The target is a SirA family protein from Rhodobacterales, possibly a single domain of it: MNFDDHLNATGALCPIPVLKAQKRLKKLKSGDILNILADDPAAVIDFPHFCSEQGHTLIKIEDHKDCKSFFIRKT

The starting binder is a nanobody of 116 residues, numbered sequentially along the chain: EVKLVESGGGLVQPGGSLRLSCAASGSSLIIYGMGWYRQTPGKQRDLVADISRRGFTDYGDSVKGRFTISRDNTKNTVYLQMNSLKPEDTAVYYCYGYVNPVNRYWGQGTQVTVSS

Here is the predicted structure of the unmutated complex.
């Protein structure tokens, strides 16, 4: 899937992956898509919640061997 | 295959400066993000700085305001300017890079020693 920026949040646990995503999304333009890598088991719960609270769109979750990609479009 | 080659480490006095470089092989590579971690013996690698493909930066709390990461996209090279160095900055500095969106590649490490 195409995306506008890439962020590594692997090796971090709640709440750090969401905090990193929030910081990066502030720097992006409305409509930009961020691909965030996370391996925290809680990320599949945390990112949908974060996106709902902040008004971003969680477009897709891709599973990888040791992590997941969360594709988030900035509102 | 991707190779990351680090340079610029060495011995410096407190308050001094160093500039690290990390070059990725191949001019046609798409590199999604690059940065540095550092490690002292017996500890985990800590994030020092990274820079996204779009040029956005993130820094570890202990280096904010003293270190600056930059990127030369024409050379697939990332630089770390380290100013106001402290003994606490003594570590092996490892370059990393994402040459695909999922897998991270590491350099060999370069020693930085800050001592009187």
């Amino acid at each position: 899937m195409n995306f506008d920026d890439h962020l590594n949040a692997t090796g971090a646990l709640c709440p750090i992956p969401v905090l990193k995503a929030q910081k990066r999304l502030k720097k992006l333009k409305s409509g930009d898509i961020l691909n965030i890598l996370a391996d925290d088991p809680a990320a599949v719960i945390d990112f949908p919640h974060f996106c709902s609270e902040q008004g971003h769109t969680l477009i897709k979750i891709e599973d990888h061997k040791d992590c997941k990609s969360f594709f988030i479009r900035k509102t | 295959e991707v190779k990351l080659v680090e340079s610029g480490g060495g011995l410096v006095q407190p308050g001094g400066s160093l500039r690290l470089s990390c070059a990725a092989s191949g001019s046609s590579l798409i590199i999604y993000g690059m940065g540095w971690y550092r490690q002292t013996p017996g500890k985990q690698r800590d994030l020092v700085a990274d820079i996204s493909r779009r040029g956005f930066t993130d820094y570890g709390d202990s280096v904010k305001g003293r270190f600056t990461i930059s990127r030369d996209n024409t050379k697939n090279t990332v630089y770390l300017q380290m100013n106001s160095l402290k003994p606490e900055d003594t570590a092996v500095y490892y370059c990393y890079g994402y040459v695909n969106p999922v897998n991270r590649y590491w350099g060999q490490g370069t020693q930085v020693t800050v001592s009187s």

Nobody has measured binding here; every structure and outcome we discuss is a computed prediction.

The site has two main parts. One is the target's N-terminal stretch, running from F3 into a strand bearing D5, H6, L7 and N8, with L37 nearby. The other is a positively charged helix carrying K20, K23, R24 and K27. The nanobody's CDR1 and CDR3 lie along the first part, while CDR2 spans the target's D5 and the helix. Each round makes replacements in the current lead and is compared with it.

We begin with Y32D in CDR1, which is predicted to impair binding. The tyrosine rests against the target's F3 and H6, and with aspartate the binder has no reliable placement. A small charged group is probably a poor substitute for a ring beside these aromatic neighbors.

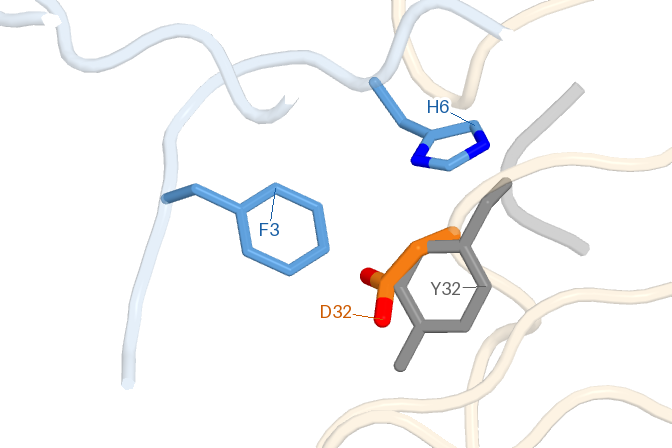
Y32D beside the target's F3 and H6, with the old side chain gray, the new one orange and target residues blue, as in all the close-ups. Dashes in these pictures mark polar contacts in a single prediction; the text goes by what most predictions agree on, which may be fewer bonds.

Round two tries R54I in CDR2, and predicted affinity falls sharply. The arginine lies against the target's D5 and forms a salt bridge with the target's D32. Isoleucine cannot make that bridge, and in this background no dependable binding mode emerges.

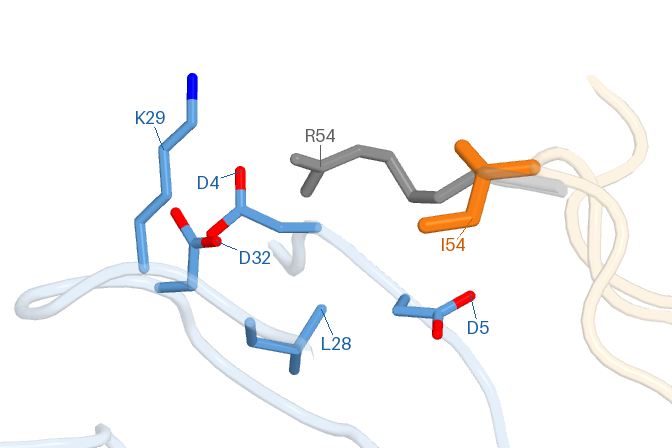
R54I with the target's D4, D5, L28, K29 and D32.

Round three combines G33D, R54I and F56N, and predicted binding is greatly improved. Where glycine made no steady contact, D33 leans on the target's H6 and hydrogen bonds to it. I54 still touches the target's D5, without the old salt bridge. N56 gives up phenylalanine's contact with the target's L28, stays against R24 and K27, and adds a hydrogen bond to D5.

Notice that R54I, so costly alone, is part of this set. The new hydrogen bonds plausibly compensate, though we cannot divide the credit. All three replacements enter the current lead.

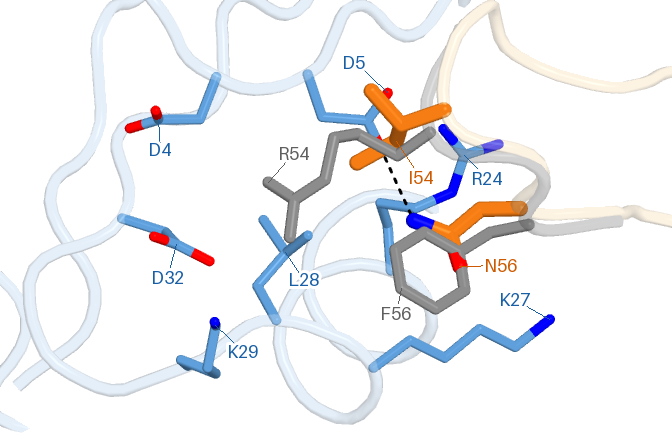
F56N and R54I with the target's D4, D5, R24, K27, L28, K29 and D32.

Next comes D33R, which is computed to be unfavorable. Arginine trades the hydrogen bond to the target's H6 for a salt bridge with D5, but also brings its positive charge close to the target's R24. The binder shifts, and despite some new contacts, its S52 and N56 both lose their hydrogen bonds to D5. The salt bridge seems not to repay that disruption.

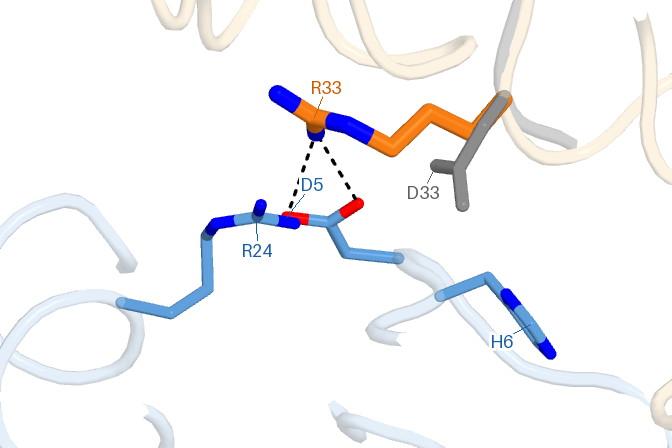
D33R with the target's D5, H6 and R24, the old binder laid onto the new pose.

In round five, D33F, D50P and I54V together are predicted to be strongly deleterious. The binder can no longer be placed with confidence. Phenylalanine cannot reproduce D33's hydrogen bond to the target's H6, and valine offers less surface to D5. The binder's D50 has no steady contact in the current lead, but proline might distort its backbone. Any of these could contribute.

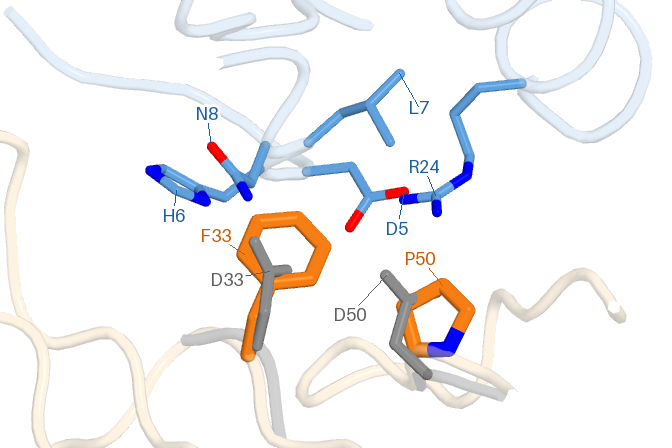
D33F and D50P with the target's D5, H6, L7, N8 and R24, the variant laid onto the earlier design's pose.

Round six is D33E, and predicted binding is reduced. Glutamate keeps the charge and the hydrogen bond to the target's H6, and it also reaches L7 and the backbone of N8. The contacts do not explain the loss, although a longer, more flexible side chain may cost more to hold still.

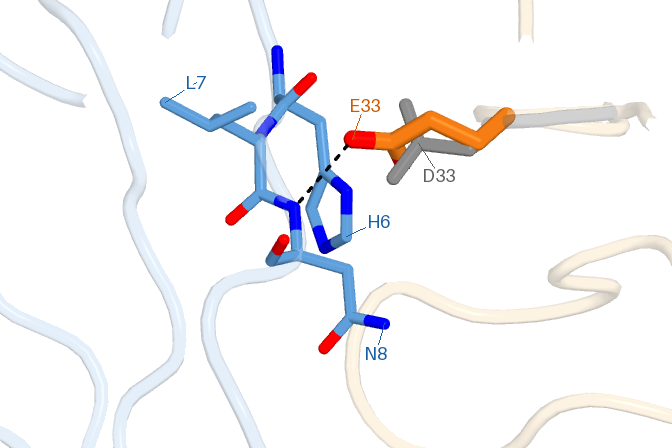
D33E with the target's H6, L7 and N8.

Round seven brings Y32Q with two CDR3 replacements, Y98S and R104Q, and predicted affinity falls. Q32 still touches the target's F3 and H6. Y98 covered the target's H6, N8 and L37 and hydrogen bonded to N8, whereas serine only grazes H6 and N8. Q104 gains a hydrogen bond to the target's T10, but the binder's P101 loses its hold on F3 and H6. Looser CDR3 packing is a plausible cause, with no single replacement isolated.

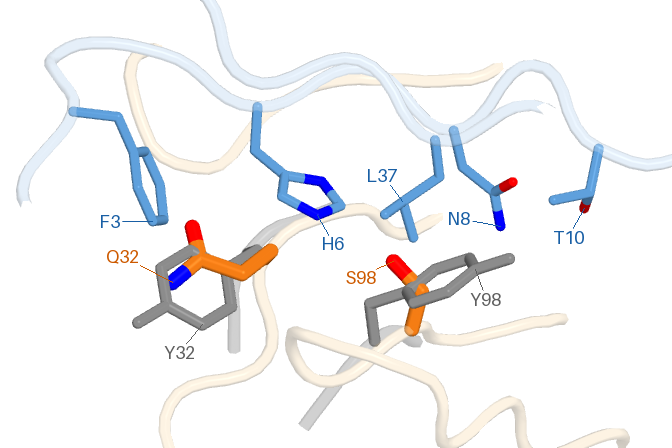
Y98S and Y32Q with the target's F3, H6, N8, T10 and L37.

Y32F, D33T and S52N, in round eight, are computed to be highly unfavorable. The binder adopts a different pose, in which F32 has no steady partner and T33 touches the target's H6 without a hydrogen bond. N52 merely brushes the target's D4, where serine had bonded to D5. Modest substitutions, taken together, appear to undo the grip on this strand.

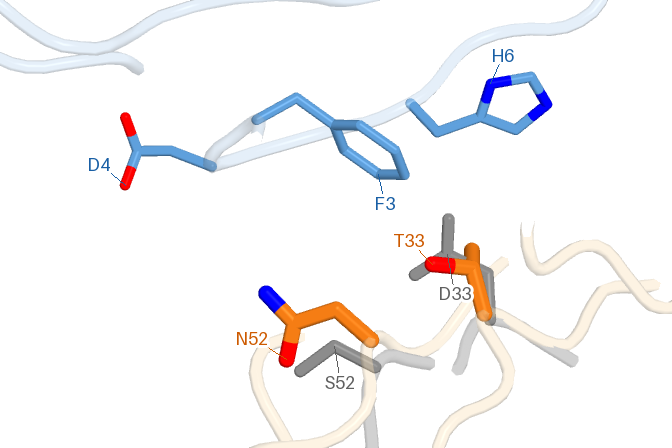
D33T and S52N with the target's F3, D4 and H6, the old binder laid onto the new pose.

Round nine tests Y98V, which is predicted to improve binding. Valine gives up the tyrosine's hydrogen bond to the target's N8 and its contact with L37, but still sits against H6 and N8. Elsewhere, the binder's D33 now reaches the target's L7, and R104 gains a hydrogen bond to T10 and a salt bridge with D66. A compact nonpolar side chain may let its neighbors settle closer. V98 joins the current lead.

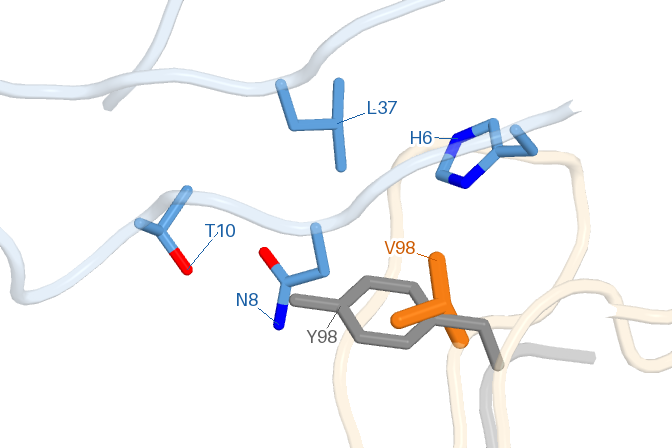
Y98V with the target's H6, N8, T10 and L37.

With S52Y in round ten, predicted affinity drops steeply. The small serine hydroxyl hydrogen bonds to the target's D5, and the tyrosine variant finds no convincing pose. Tyrosine has a hydroxyl too, but at the far end of a ring that probably does not fit here.

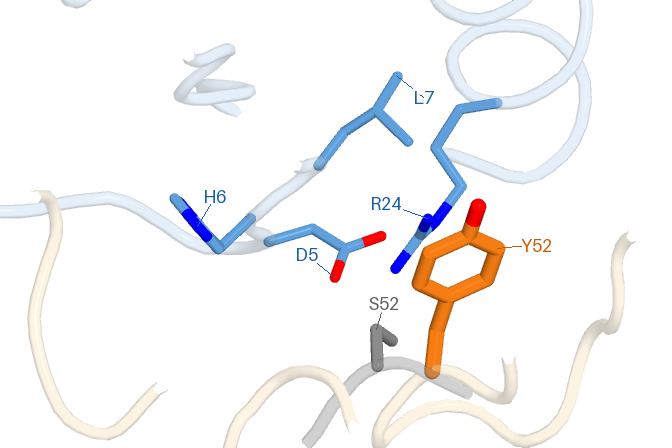
S52Y with the target's D5, H6, L7 and R24.

Round eleven, N56W, is predicted to impair binding severely. Tryptophan lies along the target's K23, R24 and K27, a reasonable setting for an aromatic ring, but it loses asparagine's hydrogen bond to D5. This suggests that bridging the strand and helix is worth more than covering extra helix.

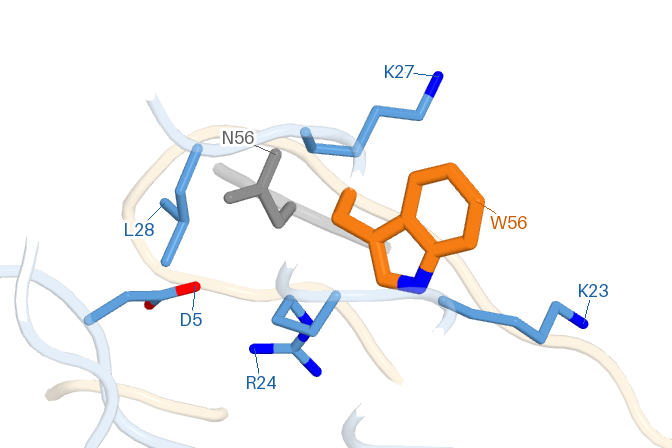
N56W with the target's D5, K23, R24, K27 and L28.

Y96W, in CDR3, is predicted to be roughly neutral in round twelve. The tyrosine hardly reaches the target's N8, while tryptophan makes fuller contact, and the binder's D50 gains salt bridges with the target's K20 and R24. These additions bring no clear computed benefit, so the current lead keeps its tyrosine.

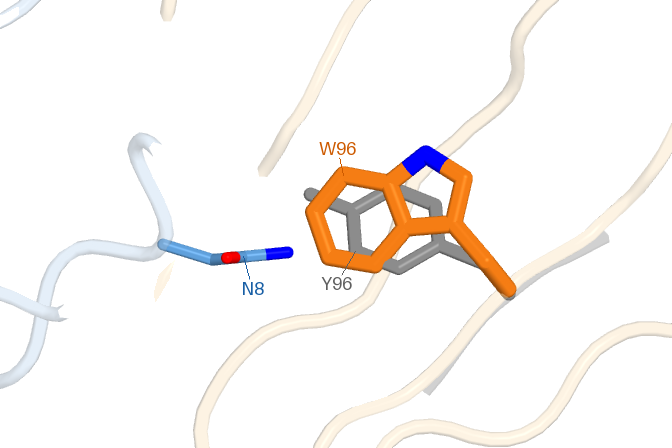
Y96W beside the target's N8.

In round thirteen we have D33W, S52D and D58E, and predicted binding is greatly reduced. No reliable complex emerges. Tryptophan removes the aspartate that by now bonds to both the target's H6 and the backbone of N8. D52 would put a negative charge beside the target's D5, and E58 lengthens a side chain already paired with the target's K20 and K23. Their separate effects are unknown.

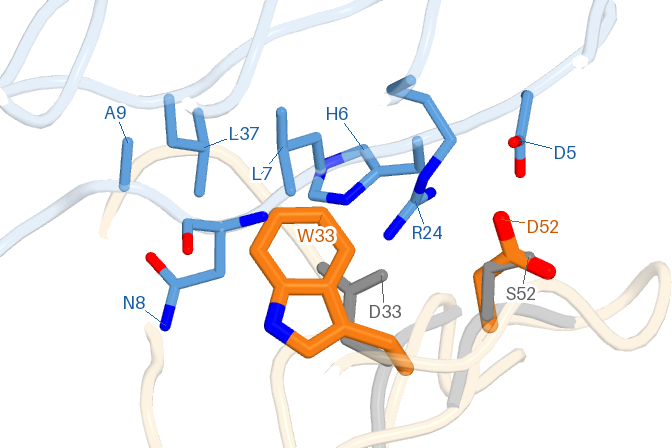
D33W and S52D with the target's D5, H6, L7, N8, A9, R24 and L37, the variant laid onto the earlier design's pose.

Round fourteen makes the replacement R104Y, which is predicted to be strongly deleterious. In the current lead, the arginine touches the target's T10 and C67, hydrogen bonds to T10 and pairs with D66. With tyrosine the binder's position becomes uncertain, probably because the ring supplies neither the charge nor the flexible reach.

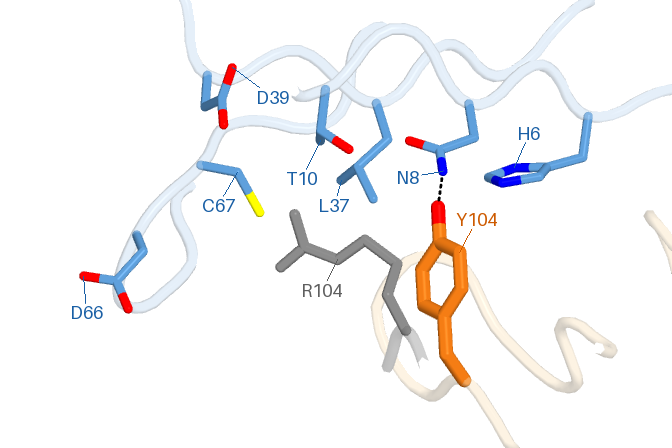
R104Y with the target's H6, N8, T10, L37, D39, D66 and C67.

S52M follows in round fifteen, and predicted affinity falls a long way. Methionine cannot replace serine's hydrogen bond to the target's D5, and no well-defined pose is found. Since both a rigid ring and a flexible chain fare badly, this position seems to need a small hydrogen bond donor.

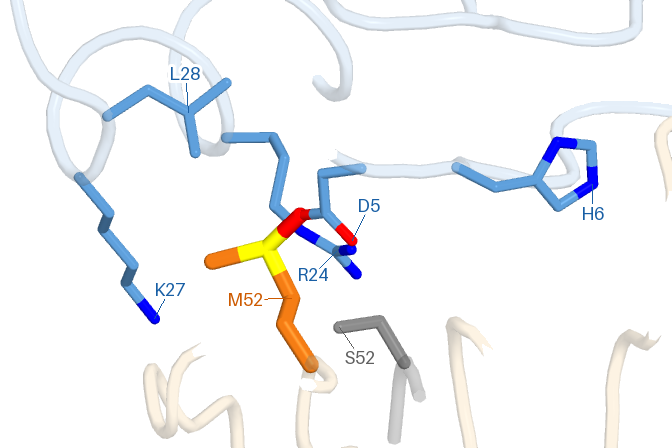
S52M with the target's D5, H6, R24, K27 and L28.

Round sixteen tries Y96Q, and it is computed to be favorable. Glutamine turns tyrosine's glancing contact with the target's N8 into a hydrogen bond, even as the binder's V98 loses touch with H6 and R104 loses its bond to T10. Recall that tryptophan added contact here to little effect, so N8 seems to prefer a polar partner to bulk. Q96 is carried into the current lead.

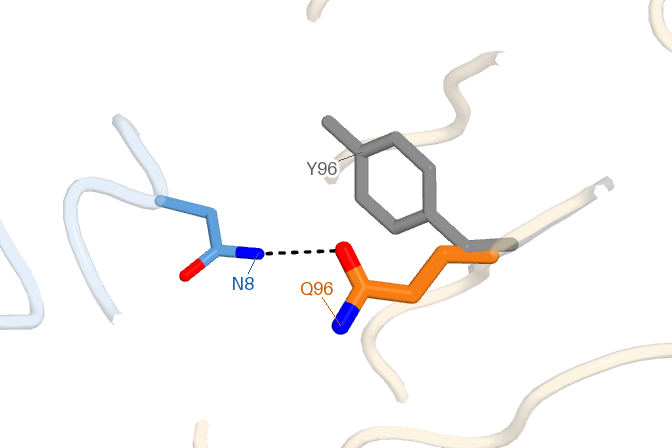
Y96Q beside the target's N8.

V98D, in round seventeen, is computed to be very unfavorable. Aspartate touches the target's H6 as well as N8, and other CDR3 residues pick up contacts. However, Q96 loses its hydrogen bond to N8, and the binder's D33 slips off the target's L7 and N8. A charge this close to the interface apparently disturbs the arrangement around N8 that nonpolar valine supports.

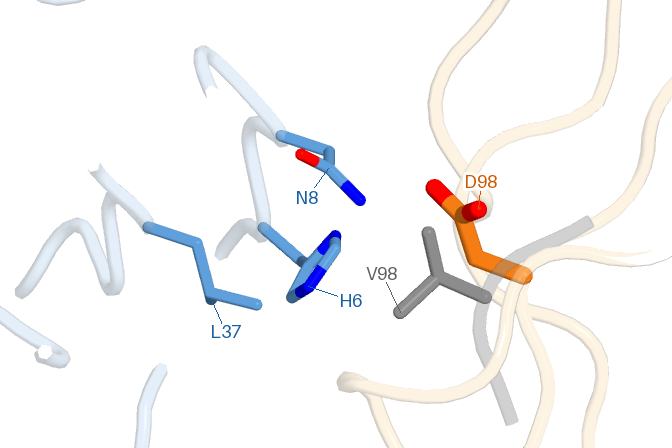
V98D with the target's H6, N8 and L37.

Round eighteen combines D33S, N56F and N100D, and predicted binding is much reduced. The pose is left unresolved. Serine is shorter than D33 and lacks its charge, so it may not hold the target's H6 and N8, while phenylalanine cannot make N56's hydrogen bond to D5. The binder's N100 had no steady contact, and its part is unclear.

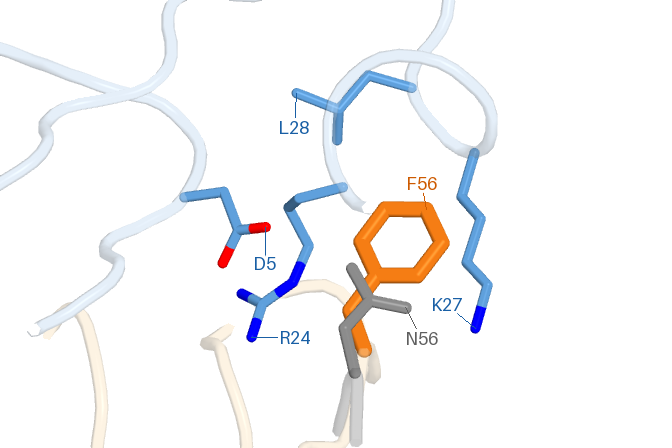
N56F with the target's D5, R24, K27 and L28.

The best design overall is therefore the one from round sixteen, carrying G33D, R54I, F56N, Y96Q and Y98V. Its modelled interface is confident, and its predicted binding is far better than that of the starting nanobody.

Its sequence is: EVKLVESGGGLVQPGGSLRLSCAASGSSLIIYDMGWYRQTPGKQRDLVADISRIGNTDYGDSVKGRFTISRDNTKNTVYLQMNSLKPEDTAVYYCQGVVNPVNRYWGQGTQVTVSS

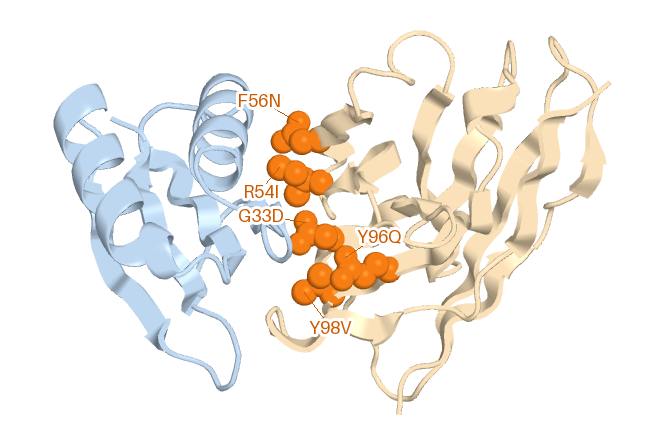
The whole final complex, with the target pale blue, the binder pale orange and side chains that differ from the start shown as orange spheres.

So what does this target want? Above all, the predictions favor well-fitted polar partners along its strand from D5 to N8. On the binder, that means serine at 52 and asparagine at 56 for the target's D5, aspartate at 33 for H6 and the backbone of N8, and glutamine at 96 for N8. They also favor a compact nonpolar residue at 98, tyrosine at 32 against the target's F3 and H6, and arginine at 104 to pair with the target's D66. The binder's P101 against F3 and H6, its T57 backbone at K27, and its D58 paired with K20 and K23 complete the interface, though none is tested alone. Isoleucine at 54 is supported only alongside D33 and N56.

The predictions argue against bulk at binder positions 52 and 56, aspartate at 32 or 98, tyrosine at 104, and a longer or positively charged side chain at 33. Extra contact is no guarantee of a computed gain, and what the predictions tend to reward is keeping the hydrogen bonds to the target's strand in place together.